A binder for this STAS domain-containing protein from Actinomycetes faces a problem of mixed chemistry. The site sets exposed hydrophobic side chains on helices beside charged residues and loop backbone, so a partner must cover the nonpolar surface while satisfying the polar groups around it. The binder here is a nanobody. Its structures and the effects described below are all model predictions, and none has been checked by experiment.

Target sequence: MNTELTLDQTRSDDGALALAATGEIDLSNVGIFTAGLEAALRQTGDVLTVDLTEVNYLDSAAINALFLHADQIRIVANRLLNAILTLSGLADLVPVDIVGGSPT

Starting nanobody: QVQLQESGGGLVQAGGSLRLSCAASGNTSNILATGWYRQAPGKEREFVASIRDGGIASYADSVKGRFTISRDNAKNTVYLQMNSLKPEDTAVYYCAVLRLLPDRPGALRLYWGQGTQVTVSS

Co-folded model of the target and the binder:
């Protein structure tokens, strides 16, 4: 059984593209996630926002997929992902915004 | 199965120092990173510092220059040296370990300690 994952592309008012994921990203579905990332990156000349606010788990394959595109993305995530993103070192290379953890 | 034992917390005056320890036991193979997080009353748990393979350390901006993370591989222990402590450093400090599970390709497990209280009085 593959882990559930859905992907959507959205655009903000200024035309900036975001890839929003819902569910969990692991080895069973990381191919789908990677394909969605690369498709979205081909459609934008700017940094892609990867919206993980509805994602509650990333395994090492998911983390590596994000590392591969570190200079082309920024991440928005929920508090459940904070430790994985900071301990993995991904947050050192990729801007990460934690929803609900904002200083405001 | 990783068990984490924090120690070294306590009460200290502003400007003082403490050293926290996180001793890992059980199945400690394939640990990718160990880090410290803290949670003050009424606030969210926040990143403090981490150390990864190769000895690469990262720090939150609020602690840079005051805190140092280090690892003793022989003891499976990670330390957080906290100098120039301020009242805003008051929190429960948690050790966390990110580990690759040997039984499932790619699977990561996050392990947490029970926490140790640090109280900095003015």
């Amino acid at each position: 059984m593959n882990t559930e994952l859905t992907l959507d592309q959205t655009r903000s008012d200024d035309g900036a593209l975001a890839l929003a994921a819902t569910g969990e990203i692991d080895l069973s579905n990381v191919g789908i996630f990677t394909a969605g990332l690369e498709a979205a990156l081909r459609q934008t000349g700017d940094v892609l926002t990867v919206d993980l606010t509805e994602v509650n788990y990333l395994d090492s394959a998911a983390i590596n997929a994000l590392f591969l595109h570190a200079d082309q993305i920024r991440i928005v995530a929920n508090r459940l992902l904070n430790a994985i993103l900071t301990l993995s070192g991904l947050a050192d290379l990729v801007p990460v915004d934690i929803v609900g953890g904002s200083p405001t | 199965q990783v068990q984490l034992q924090e120690s070294g917390g306590g009460l200290v005056q502003a400007g003082g120092s403490l050293r926290l320890s996180c001793a890992a036991s059980g199945n400690t193979s394939n640990i990718l990173a160990t880090g410290w997080y803290r949670q003050a009353p009424g606030k969210e748990r926040e990143f403090v510092a981490s150390i990864r393979d190769g000895g690469i350390a990262s720090y939150a901006d609020s602690v840079k220059g005051r805190f140092t993370i280090s690892r003793d591989n022989a003891k499976n222990t990670v330390y957080l040296q906290m100098n120039s402590l301020k009242p805003e450093d008051t929190a429960v400090y948690y050790c966390a370990v990110l580990r690759l599970l040997p039984d499932r390709p790619g699977a990561l497990r996050l392990y947490w300690g029970q926490g140790t209280q640090v109280t900095v009085s003015s």

Numbering runs sequentially along each chain. At the outset, the nanobody's framework lies against target Arg79, Ala83, Thr86 and Leu87, CDR2 meets Asp92, and CDR3 reaches across to Tyr57, Asp59 and Ser60. Each step makes substitutions in the template, the best design so far, and is compared with it.

## Step 1: Gly106→Ser

Gly106→Ser, in CDR3, raises predicted affinity. Glycine hydrogen-bonds to target Ser60 through its backbone. Serine keeps those bonds and adds contact with target Asp59, plausibly because a small polar side chain sits comfortably beside a carboxylate. Ser106 enters the template.

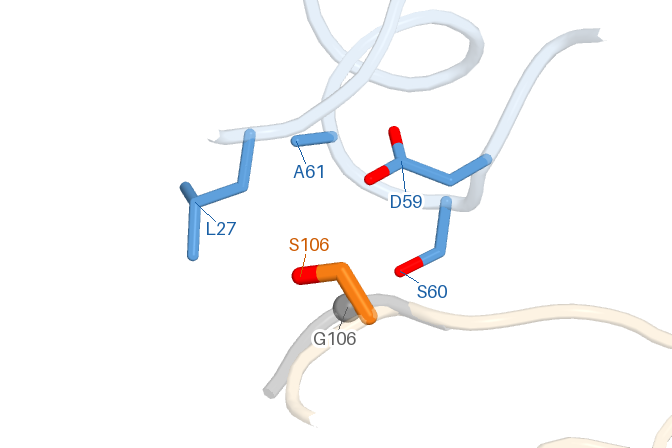
Gly106→Ser near target Asp59 and Ser60, with the old side chain gray, the new one orange and target residues blue. The close-ups each come from a single predicted structure, whose polar contacts are dashed; the text follows the consensus of the predictions, so the two can differ.

## Step 2: Ser50→Tyr and Leu100→Met

With Ser50→Tyr in CDR2 and Leu100→Met in CDR3, predicted affinity is much lower. Ser50 only grazes target Thr86 and Leu87, whereas tyrosine presses against both and hydrogen-bonds to Asp92. Meanwhile, binder Arg52 loses its salt bridge to Asp92, and binder Tyr37 its hydrogen bond to Thr86. Either residue at 100 just brushes target Ser60. The ring may be displacing better interactions, though the two substitutions are not separated.

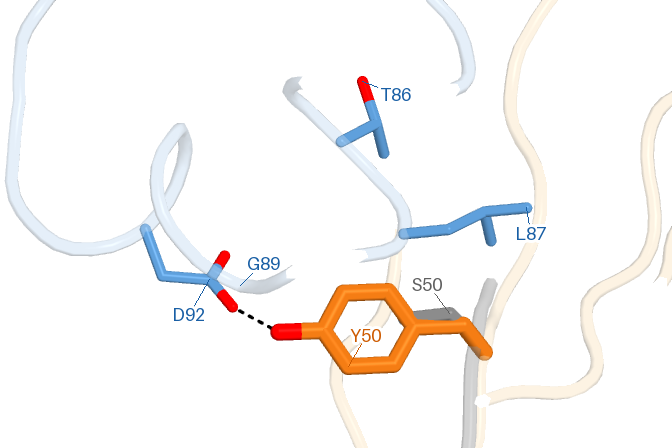
Ser50→Tyr beside target Thr86, Leu87 and Asp92.

## Step 3: Arg52→Thr

After Arg52→Thr in CDR2, the nanobody is far less likely to bind, by the model. Arginine lies against target Gly89 and forms a salt bridge with Asp92. Threonine, short and neutral, makes no lasting contact. The lost charge pair is the probable cause, and Arg52 stays.

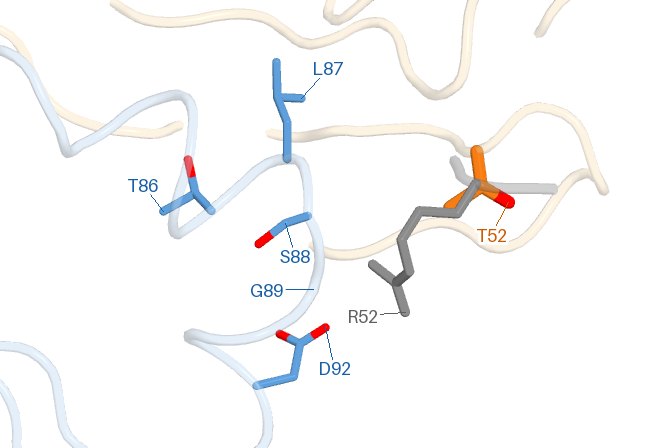
Arg52→Thr with target Gly89 and Asp92.

## Step 4: Ser50→Leu and Leu108→Tyr

Pairing Ser50→Leu in CDR2 with Leu108→Tyr in CDR3 lowers predicted affinity sharply. In the template, Ser50 skims target Thr86 and Leu87, while Leu108 touches Asp59 and Ser60 and hydrogen-bonds to Tyr57 through its backbone. The variant cannot be placed reliably on the target, so neither substitution can be singled out.

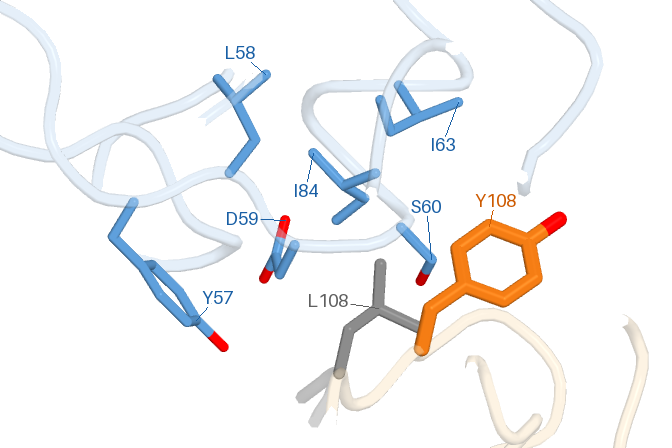
Leu108→Tyr among target Tyr57, Asp59, Ser60 and Ile63.

## Step 5: Leu108→Trp

Leu108→Trp makes the nanobody more likely to bind, by the model. Tryptophan retains leucine's contacts, spreads onto target Tyr57, Ile63 and Ile84, and hydrogen-bonds to the backbone of Leu58. The indole seems well suited to this spot, offering a broad face to nonpolar side chains and an NH to a loop carbonyl. Nearby, binder Ser106 now hydrogen-bonds to Asp59, and binder Leu110 reaches Ile84. Trp108 is carried forward.

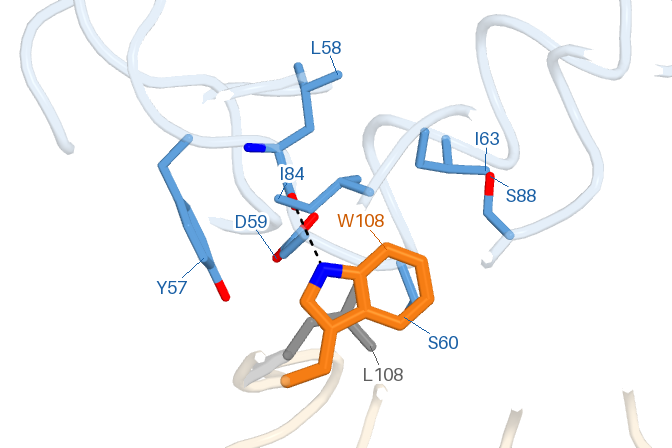
Leu108→Trp with target Tyr57, Leu58, Ile63 and Ile84.

## Step 6: Thr28→Ile

Predicted affinity is essentially unchanged by Thr28→Ile in CDR1. Neither residue keeps in contact with the target, so the added hydrophobic surface presumably has nothing to cover. The template retains threonine.

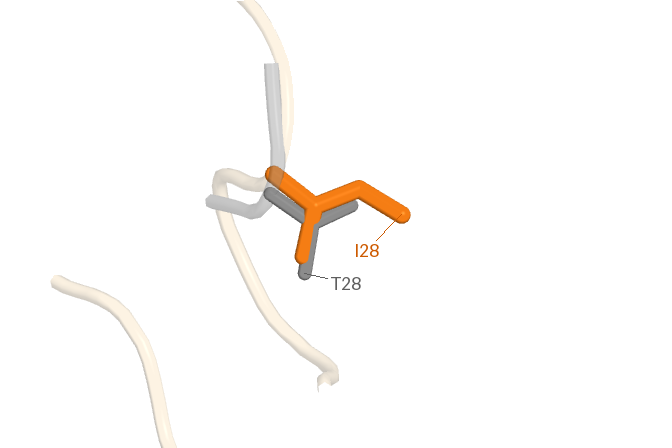
Thr28→Ile, with no target residue close enough to be drawn.

## Step 7: Trp108→Val

Trp108→Val gives much lower predicted affinity. Valine still touches target Tyr57, Asp59 and Ser60, but falls short of Ile63 and Ile84 and has no side-chain donor for the Leu58 backbone. Binder Ser106 also loses its bond to Asp59. Gains elsewhere, including a hydrogen bond from binder Tyr37 to the Ala83 backbone, apparently cannot make up for the indole.

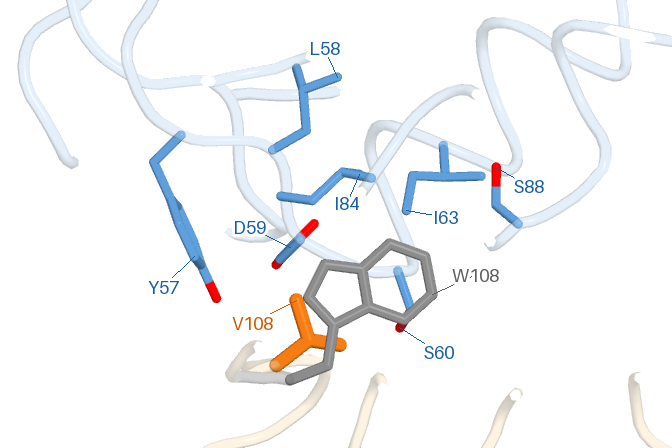
Trp108→Val with target Leu58, Ser60, Ile63 and Ile84.

## Step 8: Ser58→Asp and Trp108→Leu

By the model, a variant with Ser58→Asp in CDR2 and Trp108→Leu is far less likely to bind. Binder Ser58 hydrogen-bonds to target Asp92, and aspartate replaces that bond with a close approach of like charges. Leucine surrenders the packing on target Tyr57, Ile63 and Ile84 and the bond to Leu58. Step 5 already favors tryptophan over leucine, so how much the repulsion adds is uncertain.

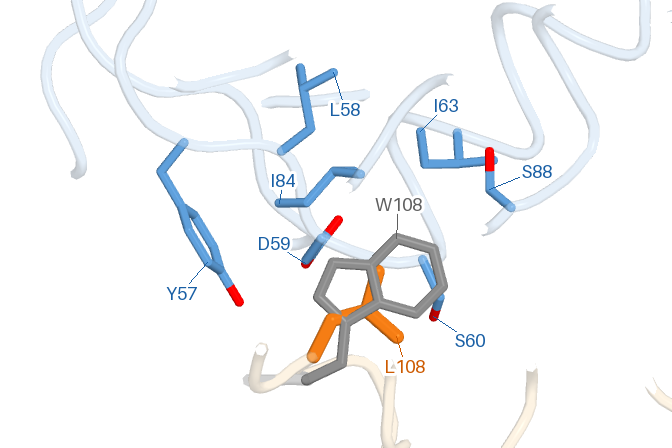
Trp108→Leu near target Tyr57, Leu58, Ile63 and Ile84.

## Step 9: Leu98→Trp and Leu110→Tyr

Predicted affinity falls steeply with Leu98→Trp and Leu110→Tyr, both in CDR3. In the template, Leu98 rests on target Leu87, and Leu110 on Ala83 and Ile84. No dependable binding arrangement emerges for the variant. The rings may be too bulky against this helix, but either could be responsible.

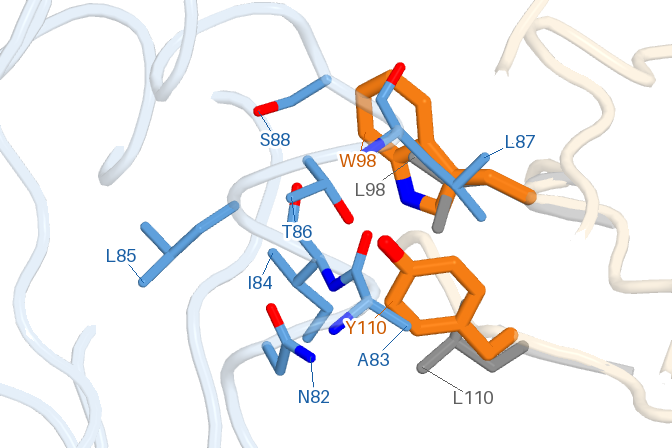
Leu98→Trp and Leu110→Tyr, laid onto the template's pose, near target Ala83, Ile84 and Leu87.

## Step 10: Pro105→Met

Pro105→Met, in CDR3, lowers predicted affinity. Proline lightly touches target Leu27 and Asp59, methionine holds no steady contact, and binder Leu110 slips away from Ile84. These small differences explain little. Proline may instead help by restraining the loop, and it is kept.

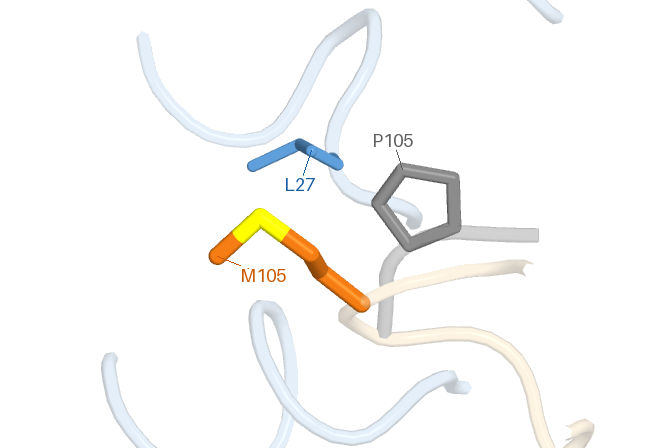
Pro105→Met beside target Leu27.

## Step 11: Leu32→Tyr and Ala96→Val

With Leu32→Tyr in CDR1 and Ala96→Val in CDR3, predicted affinity is higher. Leu32 has no stable contact, whereas tyrosine lies on target Ser88 and hydrogen-bonds to its backbone. Valine turns alanine's glancing touch on target Leu87 into nonpolar packing. Binder Trp108 also reaches Ser88, while Tyr37 leaves Thr86 and Leu87 and bonds to Asn82. Closer coverage of the helix end may explain the gain, which belongs to the pair. Both join the template.

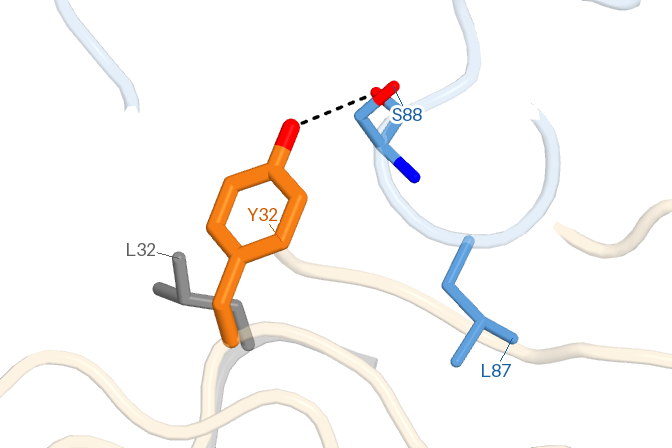
Leu32→Tyr with target Leu87 and Ser88.

## Step 12: Tyr32→Phe

Tyr32→Phe leaves the nanobody about as likely to bind, by the model. The ring still rests on target Ser88, but the hydrogen bond disappears with the hydroxyl. That bond therefore seems to add little, perhaps because water serves the backbone equally well. The template keeps Tyr32.

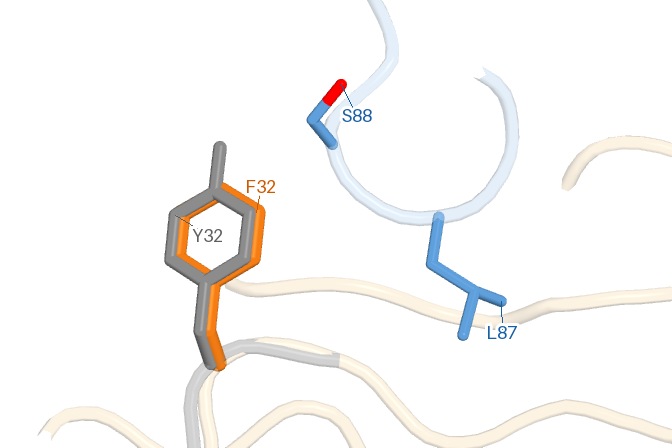
Tyr32→Phe next to target Leu87 and Ser88.

## Step 13: Ser50→Phe

Predicted affinity is far lower after Ser50→Phe. Serine makes only marginal contact with target Leu87, and with phenylalanine the model finds no convincing complex. This single substitution, together with the tyrosine and leucine variants of steps 2 and 4, suggests that position 50 has little room for a larger side chain.

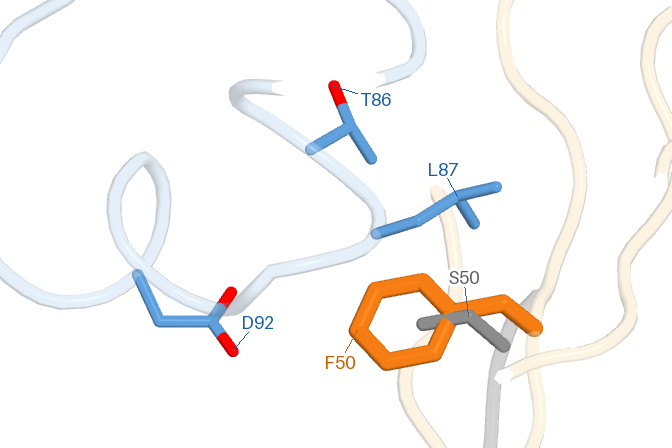
Ser50→Phe near target Thr86, Leu87 and Asp92.

## Step 14: Gly35→Tyr and Leu98→His

Combining Gly35→Tyr in CDR1 with Leu98→His makes the nanobody much less likely to bind, by the model. Gly35 grazes target Leu87 and Leu98 packs against it, but the variant's position on the target is unresolved. Tyrosine could crowd Leu87, and histidine brings polarity to a nonpolar contact. Their effects cannot be told apart.

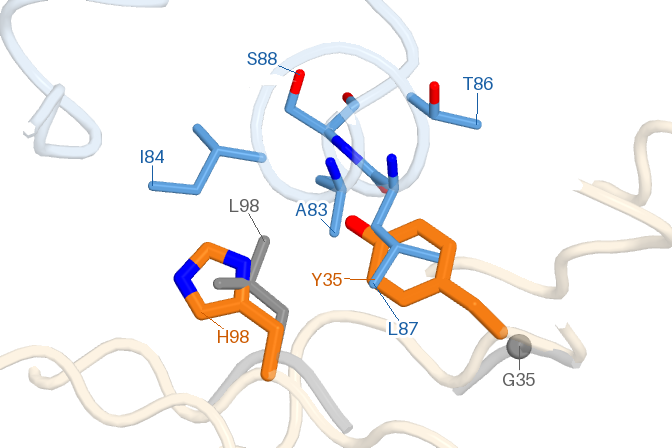
Gly35→Tyr and Leu98→His, overlaid on the template's pose, around target Ile84, Thr86 and Leu87.

## Step 15: Ser106→Leu

Ser106→Leu brings a large drop in predicted affinity. The backbone bonds to target Ser60 survive, but leucine trades the hydrogen bond to Asp59 for contact with Leu27. Binder Trp108 also loses its packing on Tyr57 and its bond to Leu58, and binder Leu110 leaves Ile84. Since serine outperforms both glycine and leucine, the position seems to suit a small polar group that leaves its neighbors undisturbed.

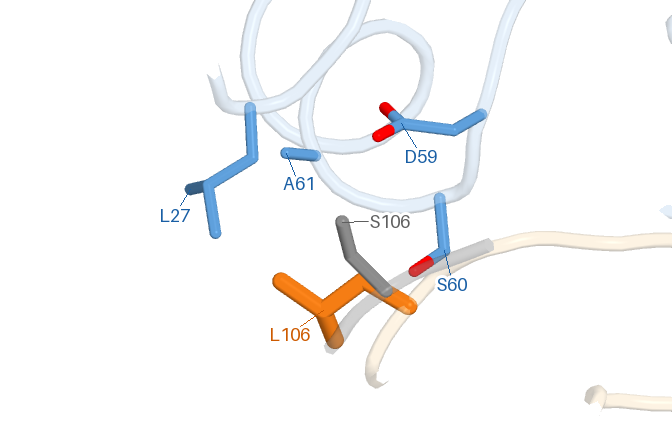
Ser106→Leu with target Leu27, Asp59 and Ser60.

## Step 16: Trp108→Leu

Made alone, Trp108→Leu leaves predicted affinity much lower. Leucine keeps the backbone bond to target Tyr57 and contact with Asp59 and Ser60. It gives up the packing on Tyr57, Ile63, Ile84 and Ser88 and the bond to Leu58, while binder Tyr32 loses its bond to Ser88. As with valine, hydrophobicity without the indole's reach and donor appears insufficient.

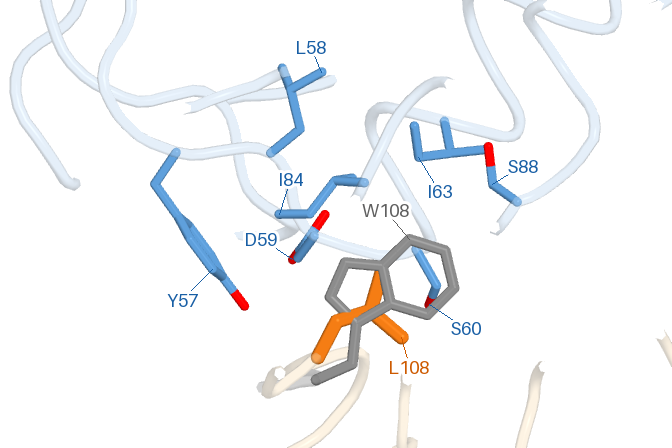
Trp108→Leu among target Leu58, Ile63, Ile84 and Ser88.

## Step 17: Leu98→Val

The model finds the nanobody far less likely to bind with Leu98→Val. Valine keeps leucine's contact with target Leu87 and even adds Ile84, so local packing does not explain the result. Elsewhere, binder Tyr37 loses its bond to Asn82, Trp108 leaves Ser88, and Leu110 leaves Ala83. The shorter, β-branched side chain may alter how the nanobody sits on the helix. Leu98 stays.

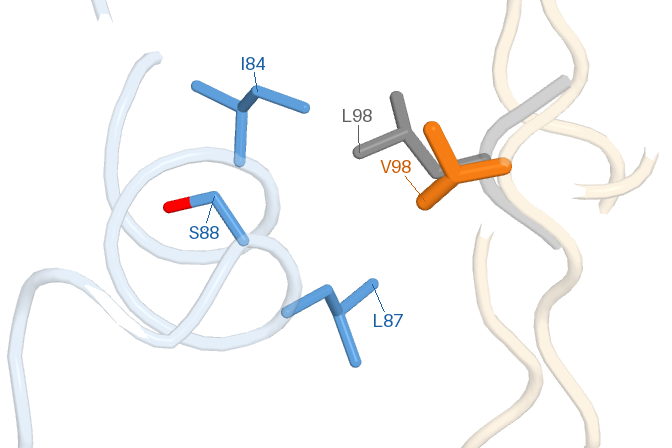
Leu98→Val against target Ile84, Leu87 and Ser88.

## What the site asks of a binder

The best design is the template from step 11, carrying Leu32→Tyr, Ala96→Val, Gly106→Ser and Leu108→Trp. Its predicted affinity is much higher than that of the starting nanobody, and its interface is modelled with confidence.

Final nanobody: QVQLQESGGGLVQAGGSLRLSCAASGNTSNIYATGWYRQAPGKEREFVASIRDGGIASYADSVKGRFTISRDNAKNTVYLQMNSLKPEDTAVYYCVVLRLLPDRPSAWRLYWGQGTQVTVSS

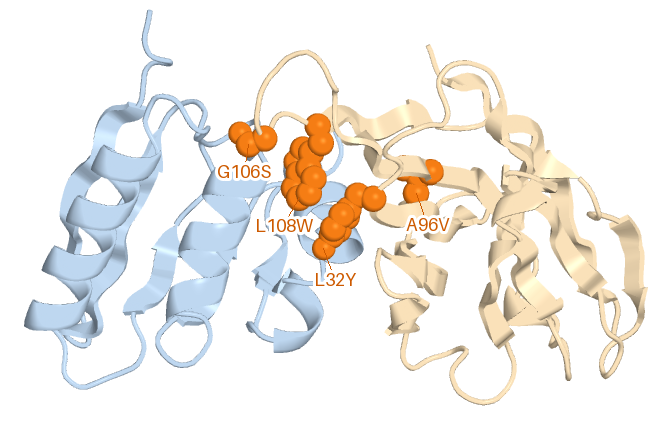
The final complex, with the target pale blue, the nanobody pale orange and side chains that differ from the start as orange spheres.

The predictions favor tryptophan at binder position 108, covering target Tyr57, Ile63 and Ile84 while hydrogen-bonding to the Leu58 backbone. Beside it, they favor serine at 106 for Asp59 and Ser60, and proline at 105. Target Leu87 is met by the modest nonpolar side chains of Ala33, Val96 and Leu98, and Ser88 by a ring at 32, either tyrosine or phenylalanine. Binder Tyr37, Phe47, Leu110 and Trp112 cover the helix from Asn82 to Thr86. Complementary polar groups complete the interface, with binder Arg52 and Ser58 facing Asp92, and Glu44 facing Arg79.

The predictions argue against bulk at 50 or 106, a smaller aliphatic residue at 108, shortening Leu98, and removing the positive charge at 52. An acid at 58 and rings at 35, 98 or 110 are also suspect, although each is seen only alongside another substitution.